# Side-chain edits at a nanobody interface with dihydrolipoamide acyltransferase

Target, a bacterial dihydrolipoamide acyltransferase sequence: MNIAIKEGEELELTVRVKATDTARIYGSGLLDVYSTPAMVAFMEKTSMQLVQPYLEKGHGTVGISLDIKHMKAVPVGEEIRCTSRLSSKEDKRLTFEVKVFHNTDLVGEGKHSRYIIEEKSFLSKIMK

Starting nanobody: EVQLVESGGGLVQAGGSLRLSCVASGITIENHDIAWYRQPPGNERDWVATIELGKPFYADSVKGRFTVSRDNAKNTLYLQMNSLEPEDTATYYCWDDASQIWGQGTLVTVSS

Here is the predicted structure of the unmutated complex.
């Protein structure tokens, strides 16, 4: 599949760490700090939003892999930024380089892959 | 247009109480994650309290003393502040996560 987006395109999103983004709330840890699952969700959101405007109507992407490291704790209420850069596209498979920052500090980074799908067709195969 | 307007700040002696209000327009507060922050003089804004998924959450420094609540009919978020300490002196702000909008702030001064 050939889509208009070029490798090297990048999107940056900024959010504040929500009280419900903590490891305690996710059940992935005992501390009231920004959780790895919440960071992964932010990386996926940024990657999805980067590519979505370039897709044909009725199409989207689904996440298929994440290979990331989470290096630094961030408290609730702090501002964080995620960058996602399209590093490769092969047919329907898109690979993104993702990073999350708090101020100048790297909070987490890695690679994320998504697959282009037609939404109705995809759902009909799953939901019968 | 989204607007958040805080009120209820003032001068209070240590041990006293105040209730702050944040009136929202341009959004339905029930559908938004809206939080209280505070900025002490000469410092950065710190998170204080929020209602998310219908549940209250608090910074450790205010747990047991502050209560966040909302009145959906009035489209208003409240912060009840009890047992105030001089360290609670700050400008208090509302923040709406979805719109990324701050209110103008309301000053709370706690004297010893």
């Amino acid at each position: 599949m050939n889509i208009a987006i070029k490798e090297g395109e990048e999107l940056e999103l900024t959010v504040r760490v929500k009280a419900t983004d903590t490891a305690r709330i996710y059940g992935s840890g005992l501390l009231d700090v920004y959780s790895t699952p919440a960071m992964v969700a932010f990386m996926e959101k940024t990657s999805m939003q980067l590519v979505q405007p370039y897709l044909e109507k009725g199409h989207g992407t689904v996440g298929i892999s994440l290979d990331i490291k989470h290096m630094k704790a961030v408290p609730v209420g702090e501002e964080i930024r995620c960058t996602s850069r399209l590093s490769s596209k092969e047919d329907k498979r898109l690979t993104f380089e993702v990073k999350v920052f708090h101020n100048t500090d790297l909070v987490g980074e890695g690679k994320h892959s998504r697959y282009i799908i037609e939404e109705k067709s995809f759902l009909s195969k799953i939901m019968k | 247009e989204v607007q958040l307007v805080e009120s209820g700040g003032g001068l209070v002696q240590a041990g006293g109480s105040l209730r702050l209000s944040c009136v929202a327009s341009g959004i339905t507060i029930e559908n938004h994650d809206i939080a209280w922050y505070r900025q002490p003089p000469g410092n950065e804004r710190d998170w204080v309290a929020t209602i998310e998924l219908g549940k209250p959450f608090y910074a450790d420094s205010v747990k047991g003393r502050f209560t966040v609540s909302r009145d959906n009919a009035k489209n208003t978020l409240y912060l009840q502040m009890n047992s105030l300490e001089p360290e609670d002196t700050a400008t208090y702000y509302c923040w709406d996560d979805a719109s990324q909008i701050w209110g103008q702030g309301t000053l709370v001064t706690v004297s010893s």

The site on the target comprises strand residues Thr14 to Val17 and Gly77, loop residues Lys18 and Val76, and helical residues Ala19, Thr20 and Ile25. The binder meets it with all three complementarity-determining regions (CDRs) and several framework side chains. Residues are numbered sequentially along each chain, without an antibody numbering scheme.

All structures and binding outcomes here come from computation, and none is measured. Each candidate carries one edit to the template, the best design up to that point, and is compared with it.

## CDR2 and CDR1 at the Lys18 to Ile25 segment

Phe57Leu, in CDR2, likely disfavors complex formation to a large degree. In the template, the phenylalanine ring lies against target Ala19, Thr20 and Ile25, whereas the leucine candidate has no reliably modelled binding position. Leucine is also hydrophobic, but it may be too small to cover this patch as a broad, flat ring does.

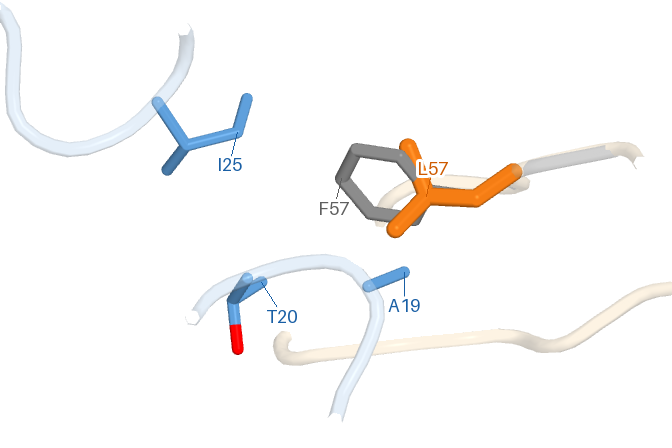
Phe57Leu overlaid on the template's pose beside target Ala19, Thr20 and Ile25, with the old side chain gray, the new one orange and target residues blue. Only one of the repeated predictions is pictured each time, with dashes for its possible hydrogen bonds; only those that persist from model to model count as bonds in the text.

With Asp33Ala, in CDR1, the predicted affinity of the binder for the target falls sharply. Aspartate forms a salt bridge with target Lys18, which a methyl group cannot supply, and the candidate's placement on the target becomes uncertain. This charge pair appears to be an anchor of the interface.

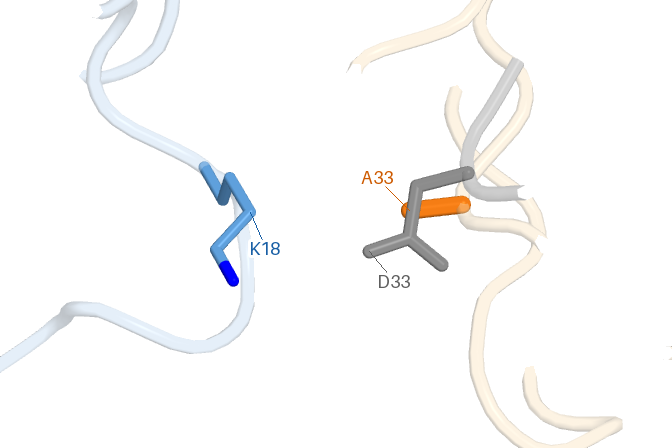
Asp33Ala shown with target Lys18.

Once Thr50Ser is introduced in CDR2, the nanobody is predicted to become a tighter binder. Both threonine and serine only graze target Ala19, and binder Asp60 now comes close to the like-charged target Asp32, so the contacts do not explain the gain. Removing a methyl group might give neighboring side chains more room. This candidate becomes the template.

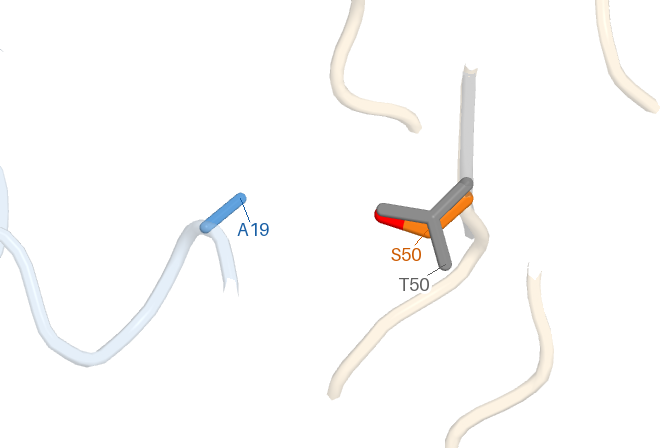
Thr50Ser shown with target Ala19.

## CDR3 at the Thr14 strand

Gln100Ser neither helps nor hurts predicted binding appreciably. In this template, the glutamine only brushes target Thr14 and Val15, and the shorter serine makes no persistent contact. There is apparently little to lose here, and Gln100 is retained.

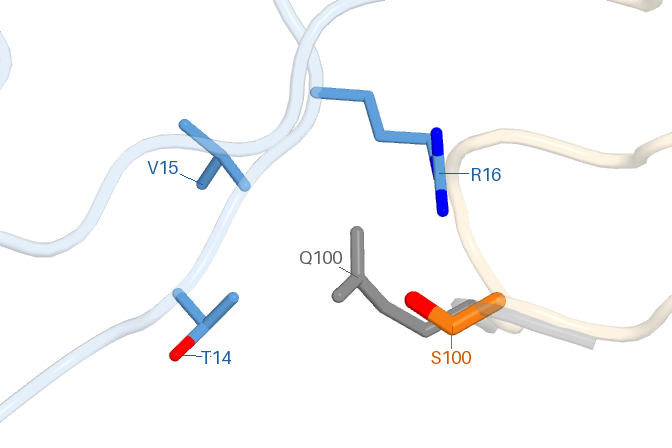
Gln100Ser shown with target Thr14, Val15 and Arg16.

## The Lys18 loop and the adjoining helix

Judged against the template, Glu52Ile in CDR2 confers greatly diminished binding in the prediction. Glutamate rests against target Lys18, Ala19 and Thr20, and hydrogen-bonds to the backbone of Ala19 and Thr20 as well as the Thr20 side chain. A carboxylate suits the start of a helix, where backbone amide groups often lack partners. Isoleucine cannot accept these hydrogen bonds, which may be why no dependable complex emerges.

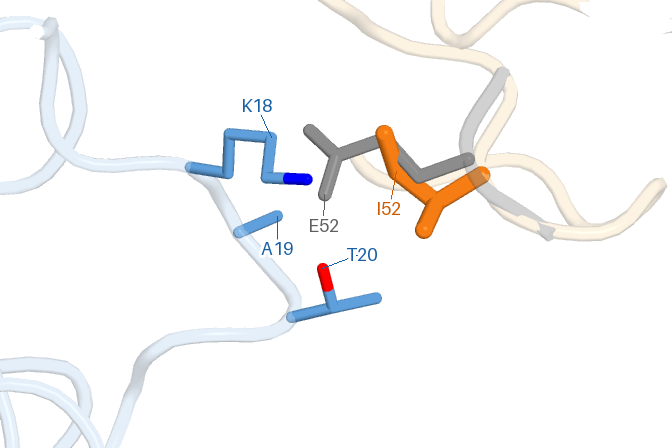
Glu52Ile overlaid on the template's pose beside target Lys18, Ala19 and Thr20.

Asp33Glu likely disfavors complex formation strongly. Glutamate keeps the salt bridge with target Lys18 but loses the aspartate's close packing against it. Binder Asp97 also stops packing against that lysine, while binder Asp60 is no longer near target Asp32. The extra methylene seems to disturb the fit around Lys18, suggesting that position 33 needs a particular length as well as a negative charge.

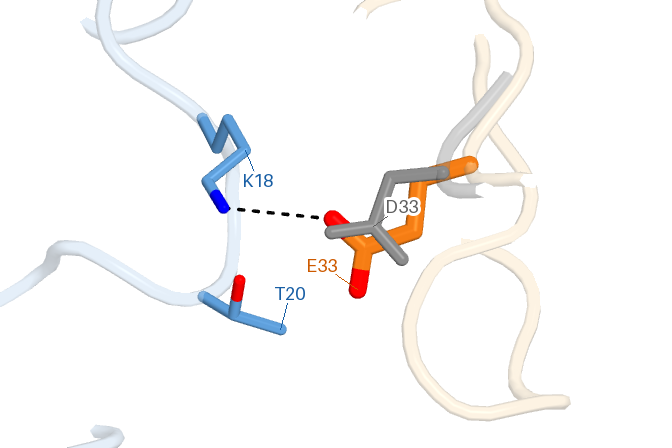
Asp33Glu shown with target Lys18 and Thr20.

With Phe57Ala, the computed affinity drops steeply. The edit removes the whole ring that covers target Ala19, Thr20 and Ile25, and the candidate cannot be placed with confidence. The loss of buried nonpolar surface is a plausible cause.

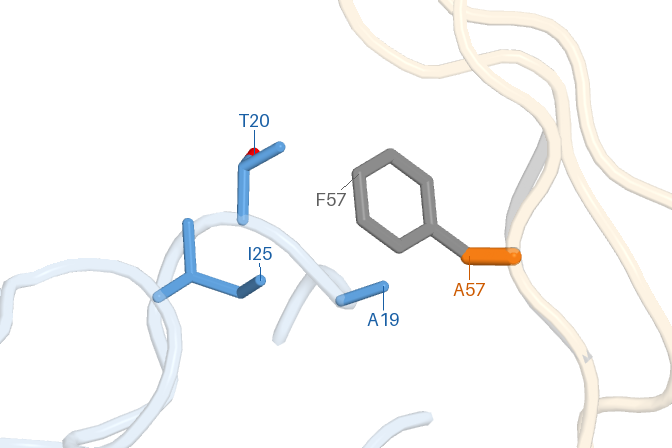
Phe57Ala overlaid on the template's pose beside target Ala19, Thr20 and Ile25.

Once Phe57Ile is introduced, the nanobody is expected to be a much weaker binder. No reliable pose is found to replace the ring's contacts with the target helix. Isoleucine restores hydrophobic bulk relative to alanine, but its compact, branched shape probably cannot span the same surface as phenylalanine.

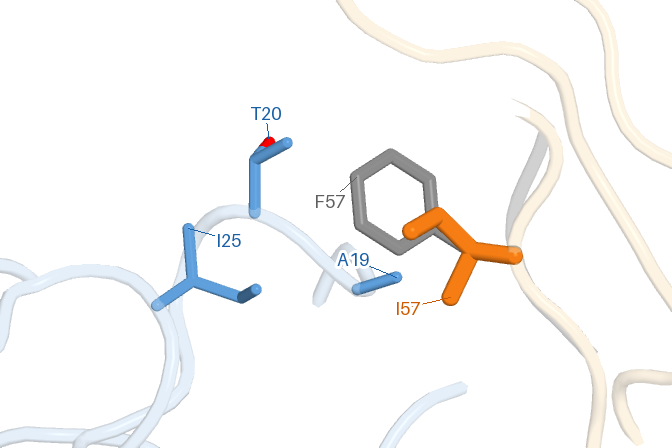
Phe57Ile overlaid on the template's pose beside target Ala19, Thr20 and Ile25.

Ser50Ala does little to help or hurt modelled binding. The serine's faint contact with target Ala19 disappears, and alanine makes no steady contact of its own. The hydroxyl therefore seems dispensable, and the advantage over threonine may come from smaller size. The template keeps Ser50.

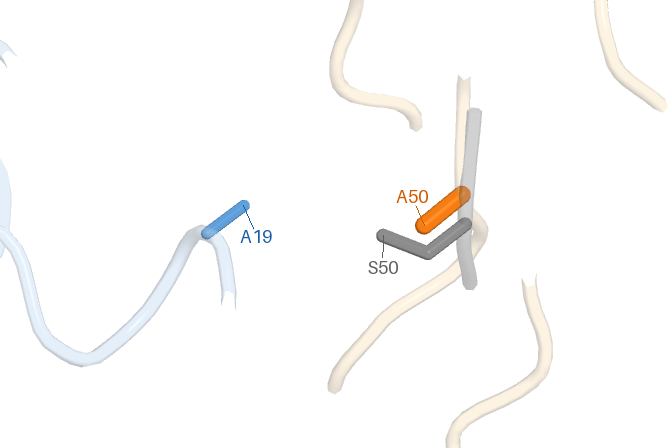
Ser50Ala shown with target Ala19.

## CDR3 at Arg16 and Lys18

Judged against the template, Asp97His in CDR3 confers improved predicted binding. Aspartate packs against target Lys18 and forms a salt bridge with it. Histidine gives up that bridge but lies against both Arg16 and Lys18. Elsewhere, binder Gln100 gains a hydrogen bond to the backbone of target Thr14, and binder Asp60 no longer sits near target Asp32.

An imidazole ring can rest along the long side chains of arginine and lysine. With binder Asp33 already pairing with Lys18, this wider contact may be worth more than another negative charge, although the accompanying shifts could also contribute. The candidate becomes the template, carrying Ser50 and His97.

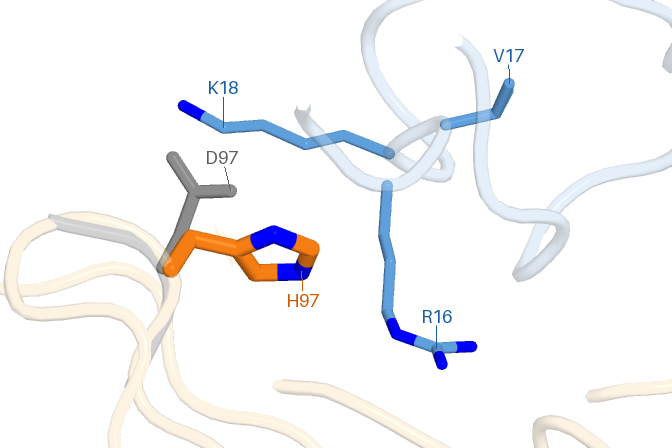
Asp97His shown with target Arg16, Val17 and Lys18.

## The helical patch and the strand edge

Phe57Met likely disfavors complex formation. Methionine still packs against target Ala19, but the contacts with Thr20 and Ile25 are gone. Its flexible, nonpolar chain appears to replace only part of the ring's footprint.

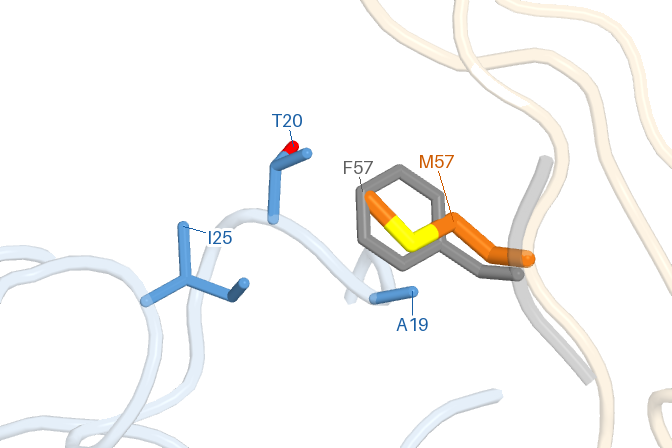
Phe57Met shown with target Ala19, Thr20 and Ile25.

With Gln100Asn, the predicted affinity falls substantially. Asparagine has the same amide group on a shorter chain and makes no lasting target contact. The hydrogen bond to the Thr14 backbone is lost, as is the packing of binder His97 against target Arg16. Shortening this residue to serine has little effect in the earlier template, where Gln100 lacks that hydrogen bond. Its reach may thus matter mainly alongside His97, although the two replacements are not compared on the same template.

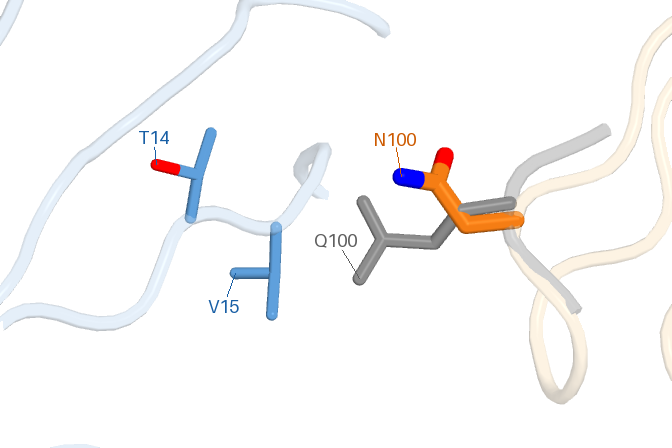
Gln100Asn shown with target Thr14 and Val15.

Once Leu53Ile is introduced in CDR2, the nanobody is predicted to be neither a clearly tighter nor a clearly weaker binder. Both isomers pack against target Thr20, so this contact seems tolerant of where the side chain branches. Leu53 stays in the template.

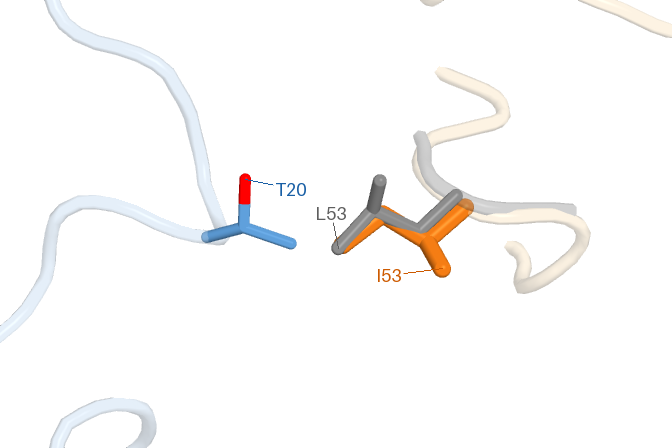
Leu53Ile shown with target Thr20.

## CDR1 and CDR2 around Lys18, Ala19 and Thr20

Asp33Tyr hurts predicted binding severely. A bulky, neutral ring replaces the carboxylate that packs against and pairs with target Lys18, and the modelled complex becomes unreliable. Together with the alanine and glutamate candidates, this points to a need for a short acidic side chain. The gain from a ring at position 97 does not extend to this other partner of Lys18.

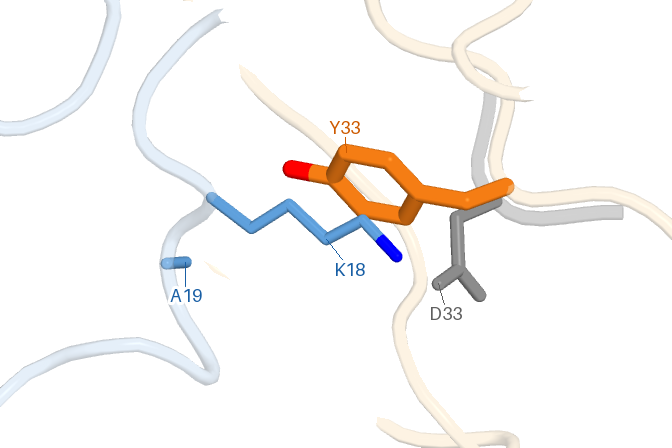
Asp33Tyr overlaid on the template's pose beside target Lys18 and Ala19.

Judged against the template that now carries Ser50 and His97, Phe57Leu confers diminished binding in the prediction. Leucine reaches target Ala19 but misses Thr20 and Ile25. In the framework, binder Trp47 loses its packing against target Gly77, and binder Glu44 comes near the like-charged target Glu78. The penalty is smaller than in the starting design, perhaps because the rest of the interface now holds the complex in place better.

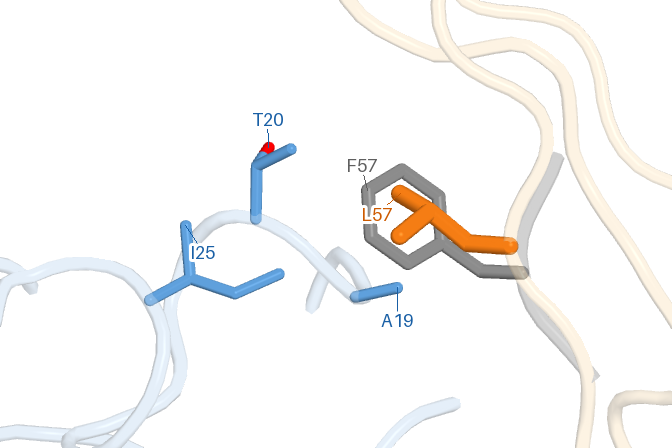
Phe57Leu shown with target Ala19, Thr20 and Ile25.

Phe57Arg likely disfavors complex formation by a wide margin. Like methionine and leucine, arginine retains only the contact with target Ala19, yet it fares worse than either on this template. Placing a positive charge at a largely nonpolar patch may add a desolvation cost to the lost packing.

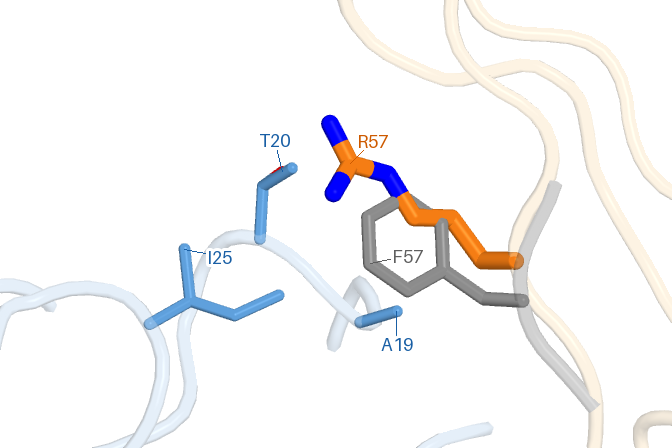
Phe57Arg shown with target Ala19, Thr20 and Ile25.

With Glu52Thr, the expected affinity falls sharply, and no trustworthy pose is obtained. Threonine can form hydrogen bonds, but it is uncharged and probably too short to reproduce the glutamate's network with target Ala19 and Thr20. Along with the isoleucine result, this suggests that both reach and a strong hydrogen-bond acceptor are needed.

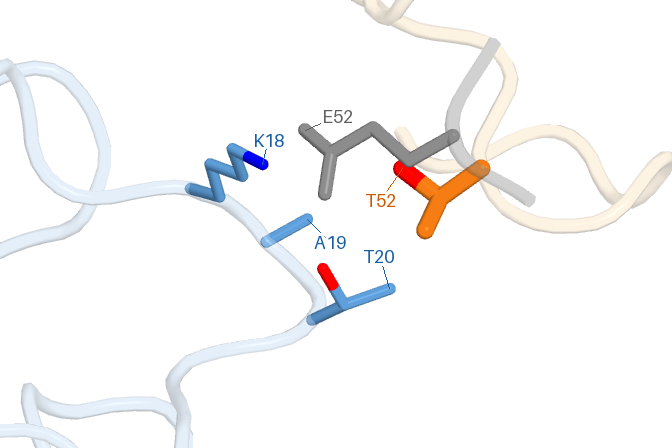
Glu52Thr overlaid on the template's pose beside target Lys18, Ala19 and Thr20.

## The whole interface

The best design overall combines Thr50Ser and Asp97His. It is predicted to bind far better than the starting nanobody, and its interface is modelled with confidence.

Final sequence: EVQLVESGGGLVQAGGSLRLSCVASGITIENHDIAWYRQPPGNERDWVASIELGKPFYADSVKGRFTVSRDNAKNTLYLQMNSLEPEDTATYYCWDHASQIWGQGTLVTVSS

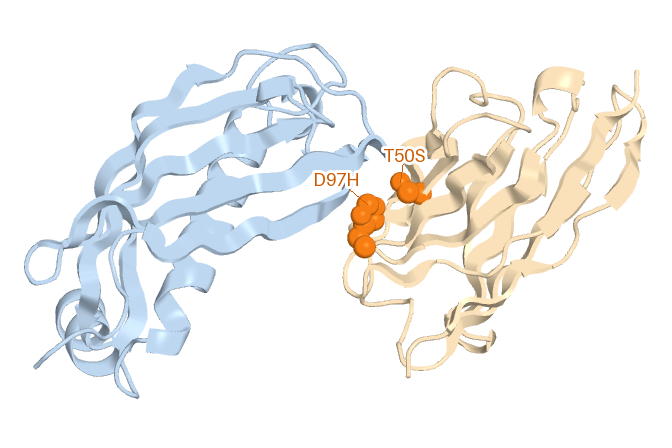
The final complex, with the target pale blue, the binder pale orange and the side chains that differ from the start shown as orange spheres.

The predictions favor a binder built around three side chains. Asp33 supplies a short carboxylate to target Lys18, Glu52 supplies a longer one to the target helix at Ala19 and Thr20, and Phe57 spreads an aromatic ring over Ala19, Thr20 and Ile25. Every replacement tried at these positions weakens predicted binding, including the conservative ones.

In CDR3, the predictions favor His97 against target Arg16 and Lys18, accompanied by Gln100, which is long enough to reach the Thr14 backbone. Position 50 does best with a small residue, serine or alanine, and position 53 accepts leucine or isoleucine against target Thr20. Binder Tyr37, Trp95 and Trp102 pack against target Arg16, with Tyr37 also hydrogen-bonding to the Gly77 backbone, while binder Trp47 covers target Ala19, Val76 and Gly77. These aromatic residues are never edited, so their individual importance is untested.

On the computed evidence, the changes to avoid are neutralizing or lengthening Asp33, exchanging Glu52 for a short uncharged residue, replacing Phe57 with an aliphatic or charged side chain, and shortening Gln100 when His97 is present.